# Engineering a nanobody against a MarR family regulator

Target, a bacterial MarR family transcriptional regulator: MSVRVRRVHEAPEPDDGVRVLVDRLWPRGLAKEAAQVDEWPKALTPSTELRRWYHADGGSYEEFRERYEAELAAPEAAELLDHVRELAAKGPVTLLTASKDTGHSHAAVLARLLAG

Starting nanobody (VHH): EVQLVESGGGVVQPGGSLRLSCAASGFTFSNYNMHWVRQAPGKGPEWVSSINANDGSTLYADSVKGRFTISRDNSKNTLYLQMNSLRPEDTALYYCARTWSEFLRPPRNIYRLLYSSQGTLVTVSS

In silico complex, binder last:
């Protein structure tokens, strides 16, 4: 099982496997046909409140991660995480985000949780 | 445990009808787009039809438009495929699948979406 994070604007690769968009909004300047997104589970994205808090320099990435993980414990999000884990058990899964710093993104938090 | 169990297949003459069912359990059925796919002997999987979780909109492969009708009953956690005017080329093993997306489109990576099910066999022959 492998889960990785890539920027959604990078060209799709065969080794991406199932491509899962984890941003709330569709990426600017990217046609849906070109993106080859397999699933778009918006309920896995951080709340608007959490994003605003972090954007306003409210805390460290580690503090963001802890709050986001707490949000992901909600029933709908937890079910969606299990769904993605099931996909990942069958082969590669790539989480996609428009974030320029994928290593300090919500997608990196998701990848950590999915790796288990 | 997530389960999708197909039933309703059988042997039918050309021009006949069958209704397939897919019983779902282990997940919140109403949150997922649902799909029918099929695999004819010696061929790869082929998408047949899809239905949206939220608004009930539907999509069909050109080969089945006008003959097949996808539907769902969220109170029974069941997906249906009504197949009319069956042809020999509809002979295949039929599977259901789920996806999570804000928009409805034919699924990619079909084999990655199937659960531990045997499908239901439809044979159209004279």
């Amino acid at each position: 099982m492998s889960v990785r994070v890539r920027r959604v604007h990078e060209a799709p690769e065969p080794d991406d496997g199932v491509r899962v968009l984890v941003d709330r909004l569709w990426p600017r300047g990217l046609a849906k046909e070109a993106a080859q997104v397999d699933e778009w589970p918006k309920a896995l994205t951080p709340s608007t409140e959490l994003r605003r808090w972090y954007h306003a320099d409210g805390g460290s990435y580690e503090e963001f991660r802890e709050r986001y993980e707490a949000e992901l414990a909600a029933p709908e999000a937890a079910e969606l995480l299990d769904h993605v884990r099931e996909l990942a058990a069958k082969g590669p899964v790539t989480l996609l985000t428009a974030s320029k710093d994928t290593g300090h993104s919500h997608a990196a938090v998701l990848a950590r949780l999915l790796a288990g | 445990e997530v389960q999708l169990v197909e039933s309703g297949g059988g042997v039918v003459q050309p021009g006949g009808s069958l209704r397939l069912s897919c019983a779902a359990s282990g997940f919140t059925f109403s949150n997922y787009n649902m799909h029918w796919v099929r695999q004819a002997p010696g061929k790869g999987p082929e998408w047949v039809s899809s239905i949206n979780a939220n608004d009930g909109s539907t999509l069909y492969a050109d080969s089945v438009k006008g003959r097949f009708t996808i539907s769902r009953d969220n109170s029974k956690n069941t997906l249906y495929l009504q197949m009319n005017s069956l042809r020999p080329e509809d002979t295949a093993l039929y599977y259901c699948a789920r996806t999570w997306s804000e928009f409805l489109r034919p699924p990619r990576n079909i084999y990655r979406l199937l659960y531990s099910s045997q499908g239901t066999l439809v044979t159209v022959s004279s």

The site on the target comprised a helical face bearing Glu79, Leu80, His83 and Glu86, a loop from Gln36 to Pro41, and a patch formed by Val18 and Leu87, Lys90, Gly91 and Pro92. Nanobody Thr28 and Arg98 met the helix, Trp100 and Arg108 held the loop, and Arg112 lay across the patch. Numbering is sequential along each chain and follows no antibody scheme.

All structures and outcomes here were computed from predicted interfaces, and none was measured. Each design was made from and compared with the best so far, called the baseline.

## Design 1: W100F, R105G, L113P

With W100F, R105G and L113P, computed binding went down sharply. Nanobody Trp100 had rested against target Pro41 and Leu80, and Arg105 had hydrogen-bonded to the backbone of target Val37. The variant could not be placed reliably on the target. Flexible glycine and rigid proline may both have disturbed the shape of the long binding loop.

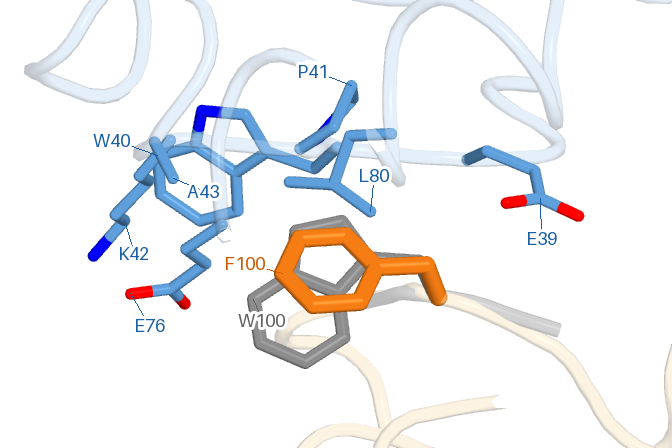
W100F is shown with the old side chain in gray, the new one in orange, and target residues including Trp40, Pro41 and Leu80 in blue. The close-ups each come from a single predicted structure, whose polar contacts are dashed; only those that persist from model to model count as bonds in the text.

## Design 2: R108K, R112H, Y115F

The combination of R108K, R112H and Y115F was computed to be unfavorable. Arg108 had formed a salt bridge with target Asp38, Arg112 had hydrogen-bonded to the patch's backbone, and Tyr115 to target Glu86. No dependable complex emerged, so reduced hydrogen-bonding capacity was only a possible cause.

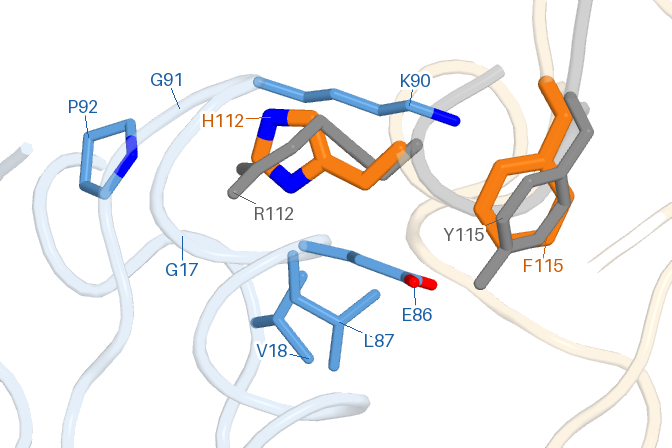
R112H and Y115F are shown with target Val18, Glu86, Lys90 and Pro92.

## Design 3: F27R, W100F, Y115Q

The design carrying F27R, W100F and Y115Q was expected to be a stronger binder and became the baseline. Whereas Phe27 had only grazed target Glu79, Arg27 lay against target Pro75 and Glu79 and hydrogen-bonded to the latter through its own backbone. A positive charge plausibly suited this acidic surface.

Phe100 kept the backbone hydrogen bonds to target Glu39 and Trp40 and added contact with target His83, while Gln115 gave up the hydrogen bond to target Glu86. No substitution could be credited alone, but W100F, also present in design 1, was evidently tolerable here.

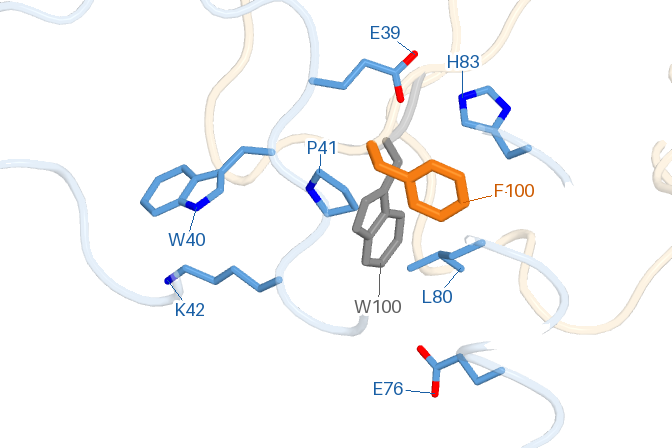
W100F is shown among target Trp40, Pro41, Leu80 and His83.

## Design 4: R108H, R112N

Computed binding fell steeply with R108H and R112N. His108 hydrogen-bonded to target Gln36 and Asp38 but lacked the salt bridge. Asn112 lost arginine's packing and its hydrogen bonds to the backbone of target Leu87, Gly91 and Pro92, probably because it was too short to span the patch.

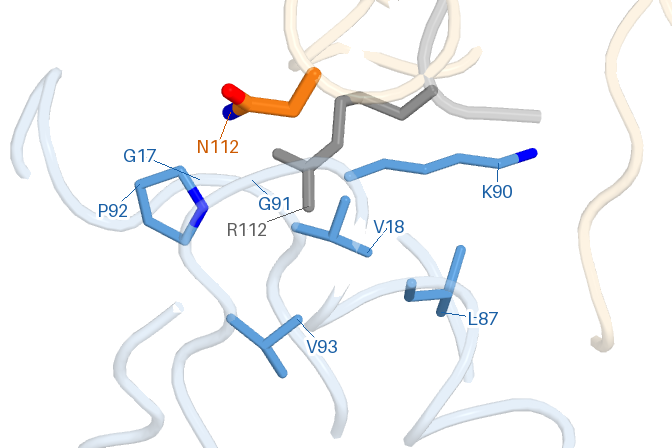
R112N is shown with target Val18, Leu87, Gly91 and Pro92.

## Design 5: S101T, F103K, R112K

S101T, F103K and R112K gave what was expected to be a much weaker binder. Its position on the target was uncertain. Phe103 had nestled against target Trp26, Lys32 and Trp40, where another positive charge may have fitted poorly. At nanobody position 112, lysine kept the charge but lacked arginine's flat hydrogen-bonding group.

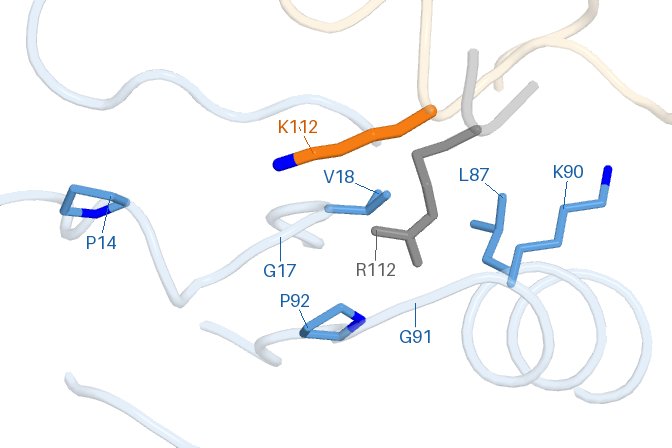
R112K is shown with target Val18, Lys90 and Pro92.

## Design 6: Y32K, R108K, R112F

Together, Y32K, R108K and R112F were computed to be highly unfavorable. The model yielded no trustworthy arrangement from which to read new contacts. Nanobody Tyr32 had been marginal in the baseline, whereas both arginines had been well engaged. Phenylalanine might have covered the patch, but its ring could not replace Arg112's hydrogen bonds.

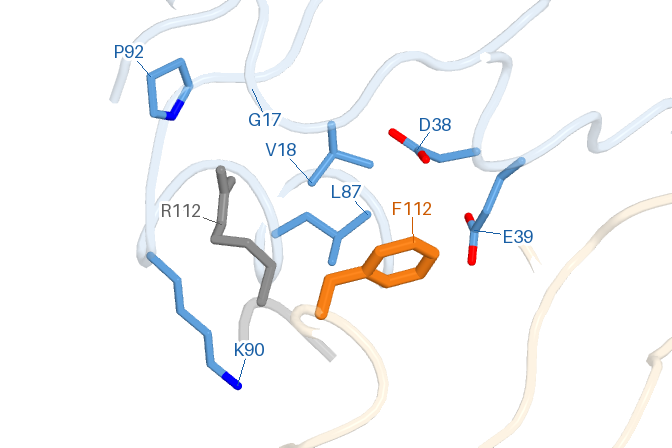
R112F is shown with target Val18, Leu87, Lys90 and Pro92.

## Design 7: N31D, R105N, R112Y

After N31D, R105N and R112Y, computed binding was essentially unchanged, and the baseline stayed. Tyr112 covered more of the patch, adding packing against target Leu87 and Lys90, and hydrogen-bonded to target Lys90 and the Pro92 backbone. However, Asp31 replaced a hydrogen bond to target Glu76 with a nearby like charge, and Asn105 lost steady contact. Gains and losses may have cancelled.

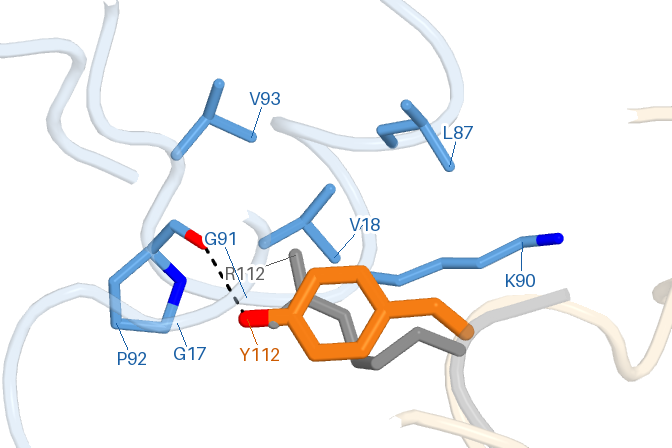
R112Y is shown with target Val18, Leu87, Lys90 and Pro92.

## Design 8: N109H, R112Y

Pairing N109H with R112Y sent computed binding up, and both entered the baseline. Tyr112 repeated its contacts from design 7, this time with nanobody Asn31 and Arg105 intact. His109 lost a hydrogen bond to target Asp38 but kept one to the backbone of target Gly17 and settled against target Gly17 and Val18. The rings appeared to cover adjoining parts of a largely nonpolar surface.

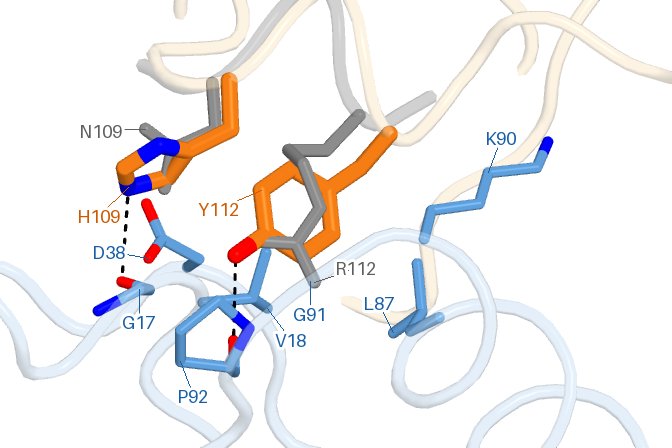
R112Y and N109H are shown with target Gly17, Val18, Asp38 and Pro92.

## Design 9: R27F, F103L, H109N

A much weaker binder was expected from R27F, F103L and H109N. Leu103 retained phenylalanine's partners. The reversions, however, removed Arg27's grip on target Pro75 and Glu79 and His109's packing against target Gly17 and Val18. This suggested that one or both of those residues mattered.

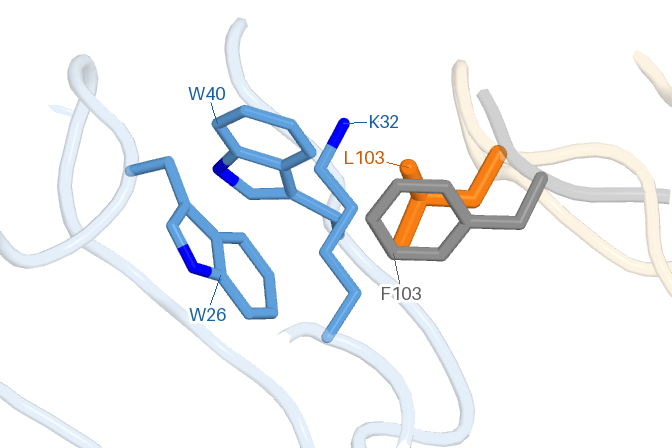
F103L is shown with target Trp26, Lys32 and Trp40.

## Design 10: N31R, R105L

N31R and R105L drove computed binding far down. Asn31 had hydrogen-bonded to target Glu76, and Arg105 to the backbone of target Val37, which a leucine side chain cannot do. Arg31 might have complemented the glutamate's charge, but without a credible complex its role remained unexplained.

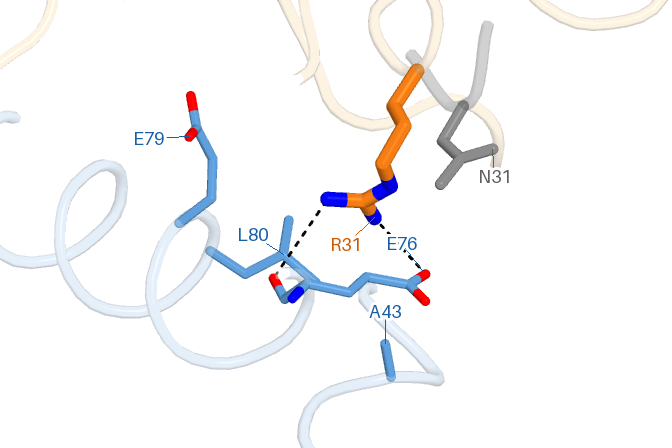
N31R is shown with target Glu76, Glu79 and Leu80.

## Design 11: F100E, Y112L, L114F

The substitutions F100E, Y112L and L114F were computed to be strongly unfavorable. No binding geometry was predicted with confidence. Glu100 probably brought a charge toward nonpolar target Pro41 and Leu80, where shedding water would be costly. Leu112 also lacked the ring and hydroxyl that tyrosine had offered the patch.

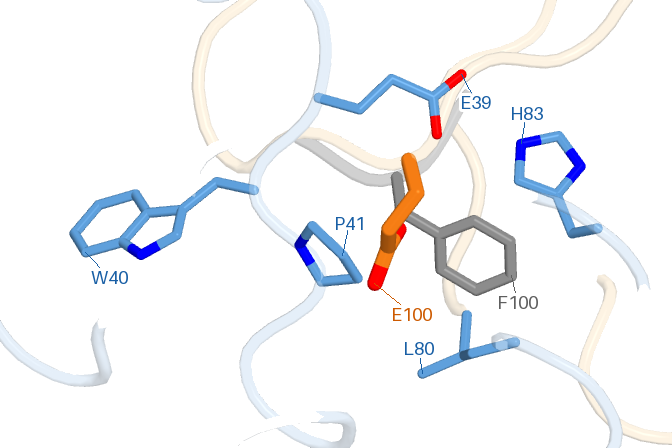
F100E is shown with target Pro41, Leu80 and His83.

## Design 12: N31Q, L114V, Q115Y

The substitutions N31Q, L114V and Q115Y were computed to be favorable and formed the new baseline. Gln31 preserved the hydrogen bond to target Glu76, Val114 preserved its backbone bond to target Lys90, and Tyr115 merely brushed that lysine. Unchanged nanobody Ser116 gained a hydrogen bond to the same lysine, perhaps through a local shift. Otherwise the contacts explained little of the gain.

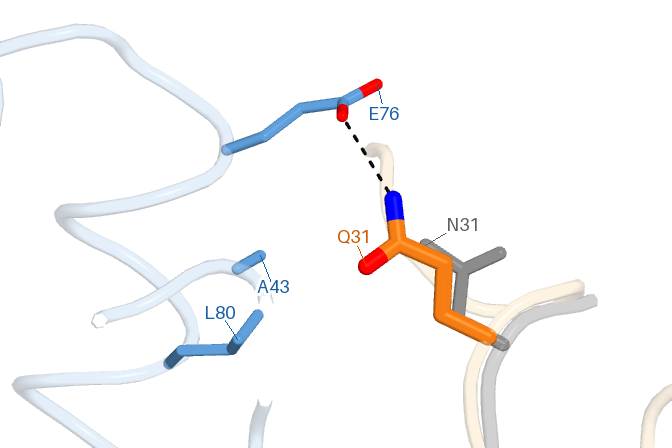
N31Q is shown with target Ala43, Glu76 and Leu80.

## Design 13: R98S, E102Y, R108K

Computed binding dropped greatly with R98S, E102Y and R108K. Each removed a salt bridge: Arg98's with target Glu86, Glu102's with target Lys42, and Arg108's with target Asp38. Lys108 scarcely reached its partner despite keeping the charge, suggesting that arginine's length and shape mattered.

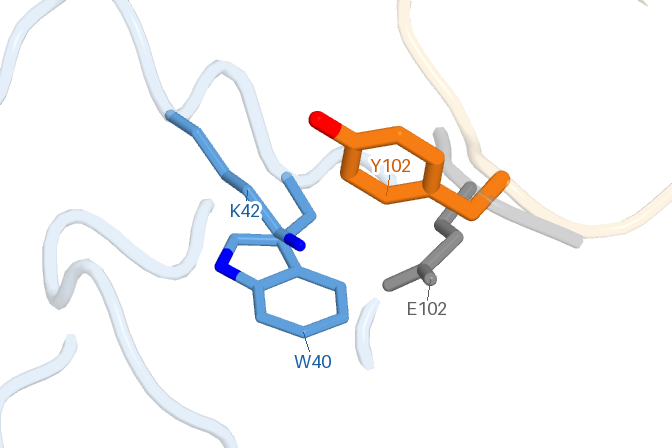
E102Y is shown with target Trp40 and Lys42.

## Design 14: R27I, Q31K, R98T

With R27I, Q31K and R98T, the nanobody was expected to be a far weaker binder. Lys31 gained a salt bridge with target Glu76, but Ile27 largely lost hold of the helix, and Thr98 could not reproduce arginine's bonds to target His83 and Glu86. These losses apparently outweighed the new charge pair.

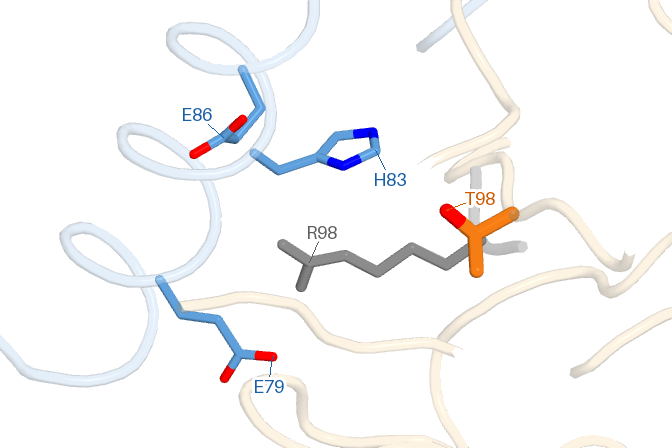
R98T is shown with target Glu79, His83 and Glu86.

## Design 15: R27F, T28I, R105S

R27F, T28I and R105S were computed to be very unfavorable. Phe27 again made little contact. Ile28 kept its backbone hydrogen bond to target Glu79 but lost threonine's side-chain bond and snug fit against the helix. Ser105 had no stable partner, probably for lack of reach.

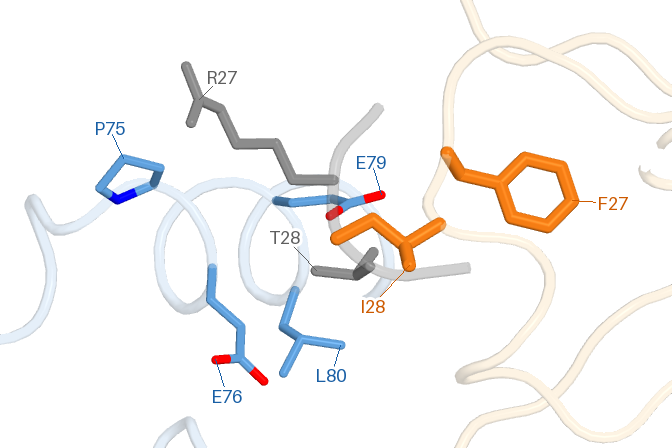
T28I and R27F are shown with target Pro75, Glu76, Glu79 and Leu80.

## The resulting nanobody

Design 12 was the best overall and was expected to be a much stronger binder than the start, with a confidently predicted interface. It carried F27R, N31Q, W100F, N109H, R112Y and L114V, with Tyr115 restored.

Final sequence: EVQLVESGGGVVQPGGSLRLSCAASGRTFSQYNMHWVRQAPGKGPEWVSSINANDGSTLYADSVKGRFTISRDNSKNTLYLQMNSLRPEDTALYYCARTFSEFLRPPRHIYYLVYSSQGTLVTVSS

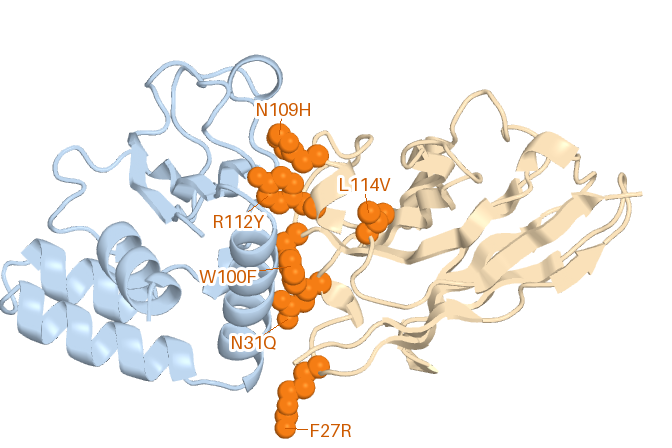
The final complex is shown with the target in pale blue, the nanobody in pale orange, and side chains differing from the start as orange spheres.

Along the target's acidic helix, the predictions favored arginine at nanobody positions 27 and 98 and hydrogen-bonding side chains at 28 and 31. Around the target's loop, they favored an aromatic ring at 100, long arginines at 105 and 108, and glutamate at 102 opposite target Lys42. Over the patch, they favored histidine at 109 and tyrosine at 112, which combined broad packing with hydrogen bonding.

Designs that shortened these arginines, put charge at nanobody positions 100 or 103, or introduced glycine and proline into the binding loop generally fared poorly in the predictions. Because substitutions always came in groups, each positional preference remained an inference.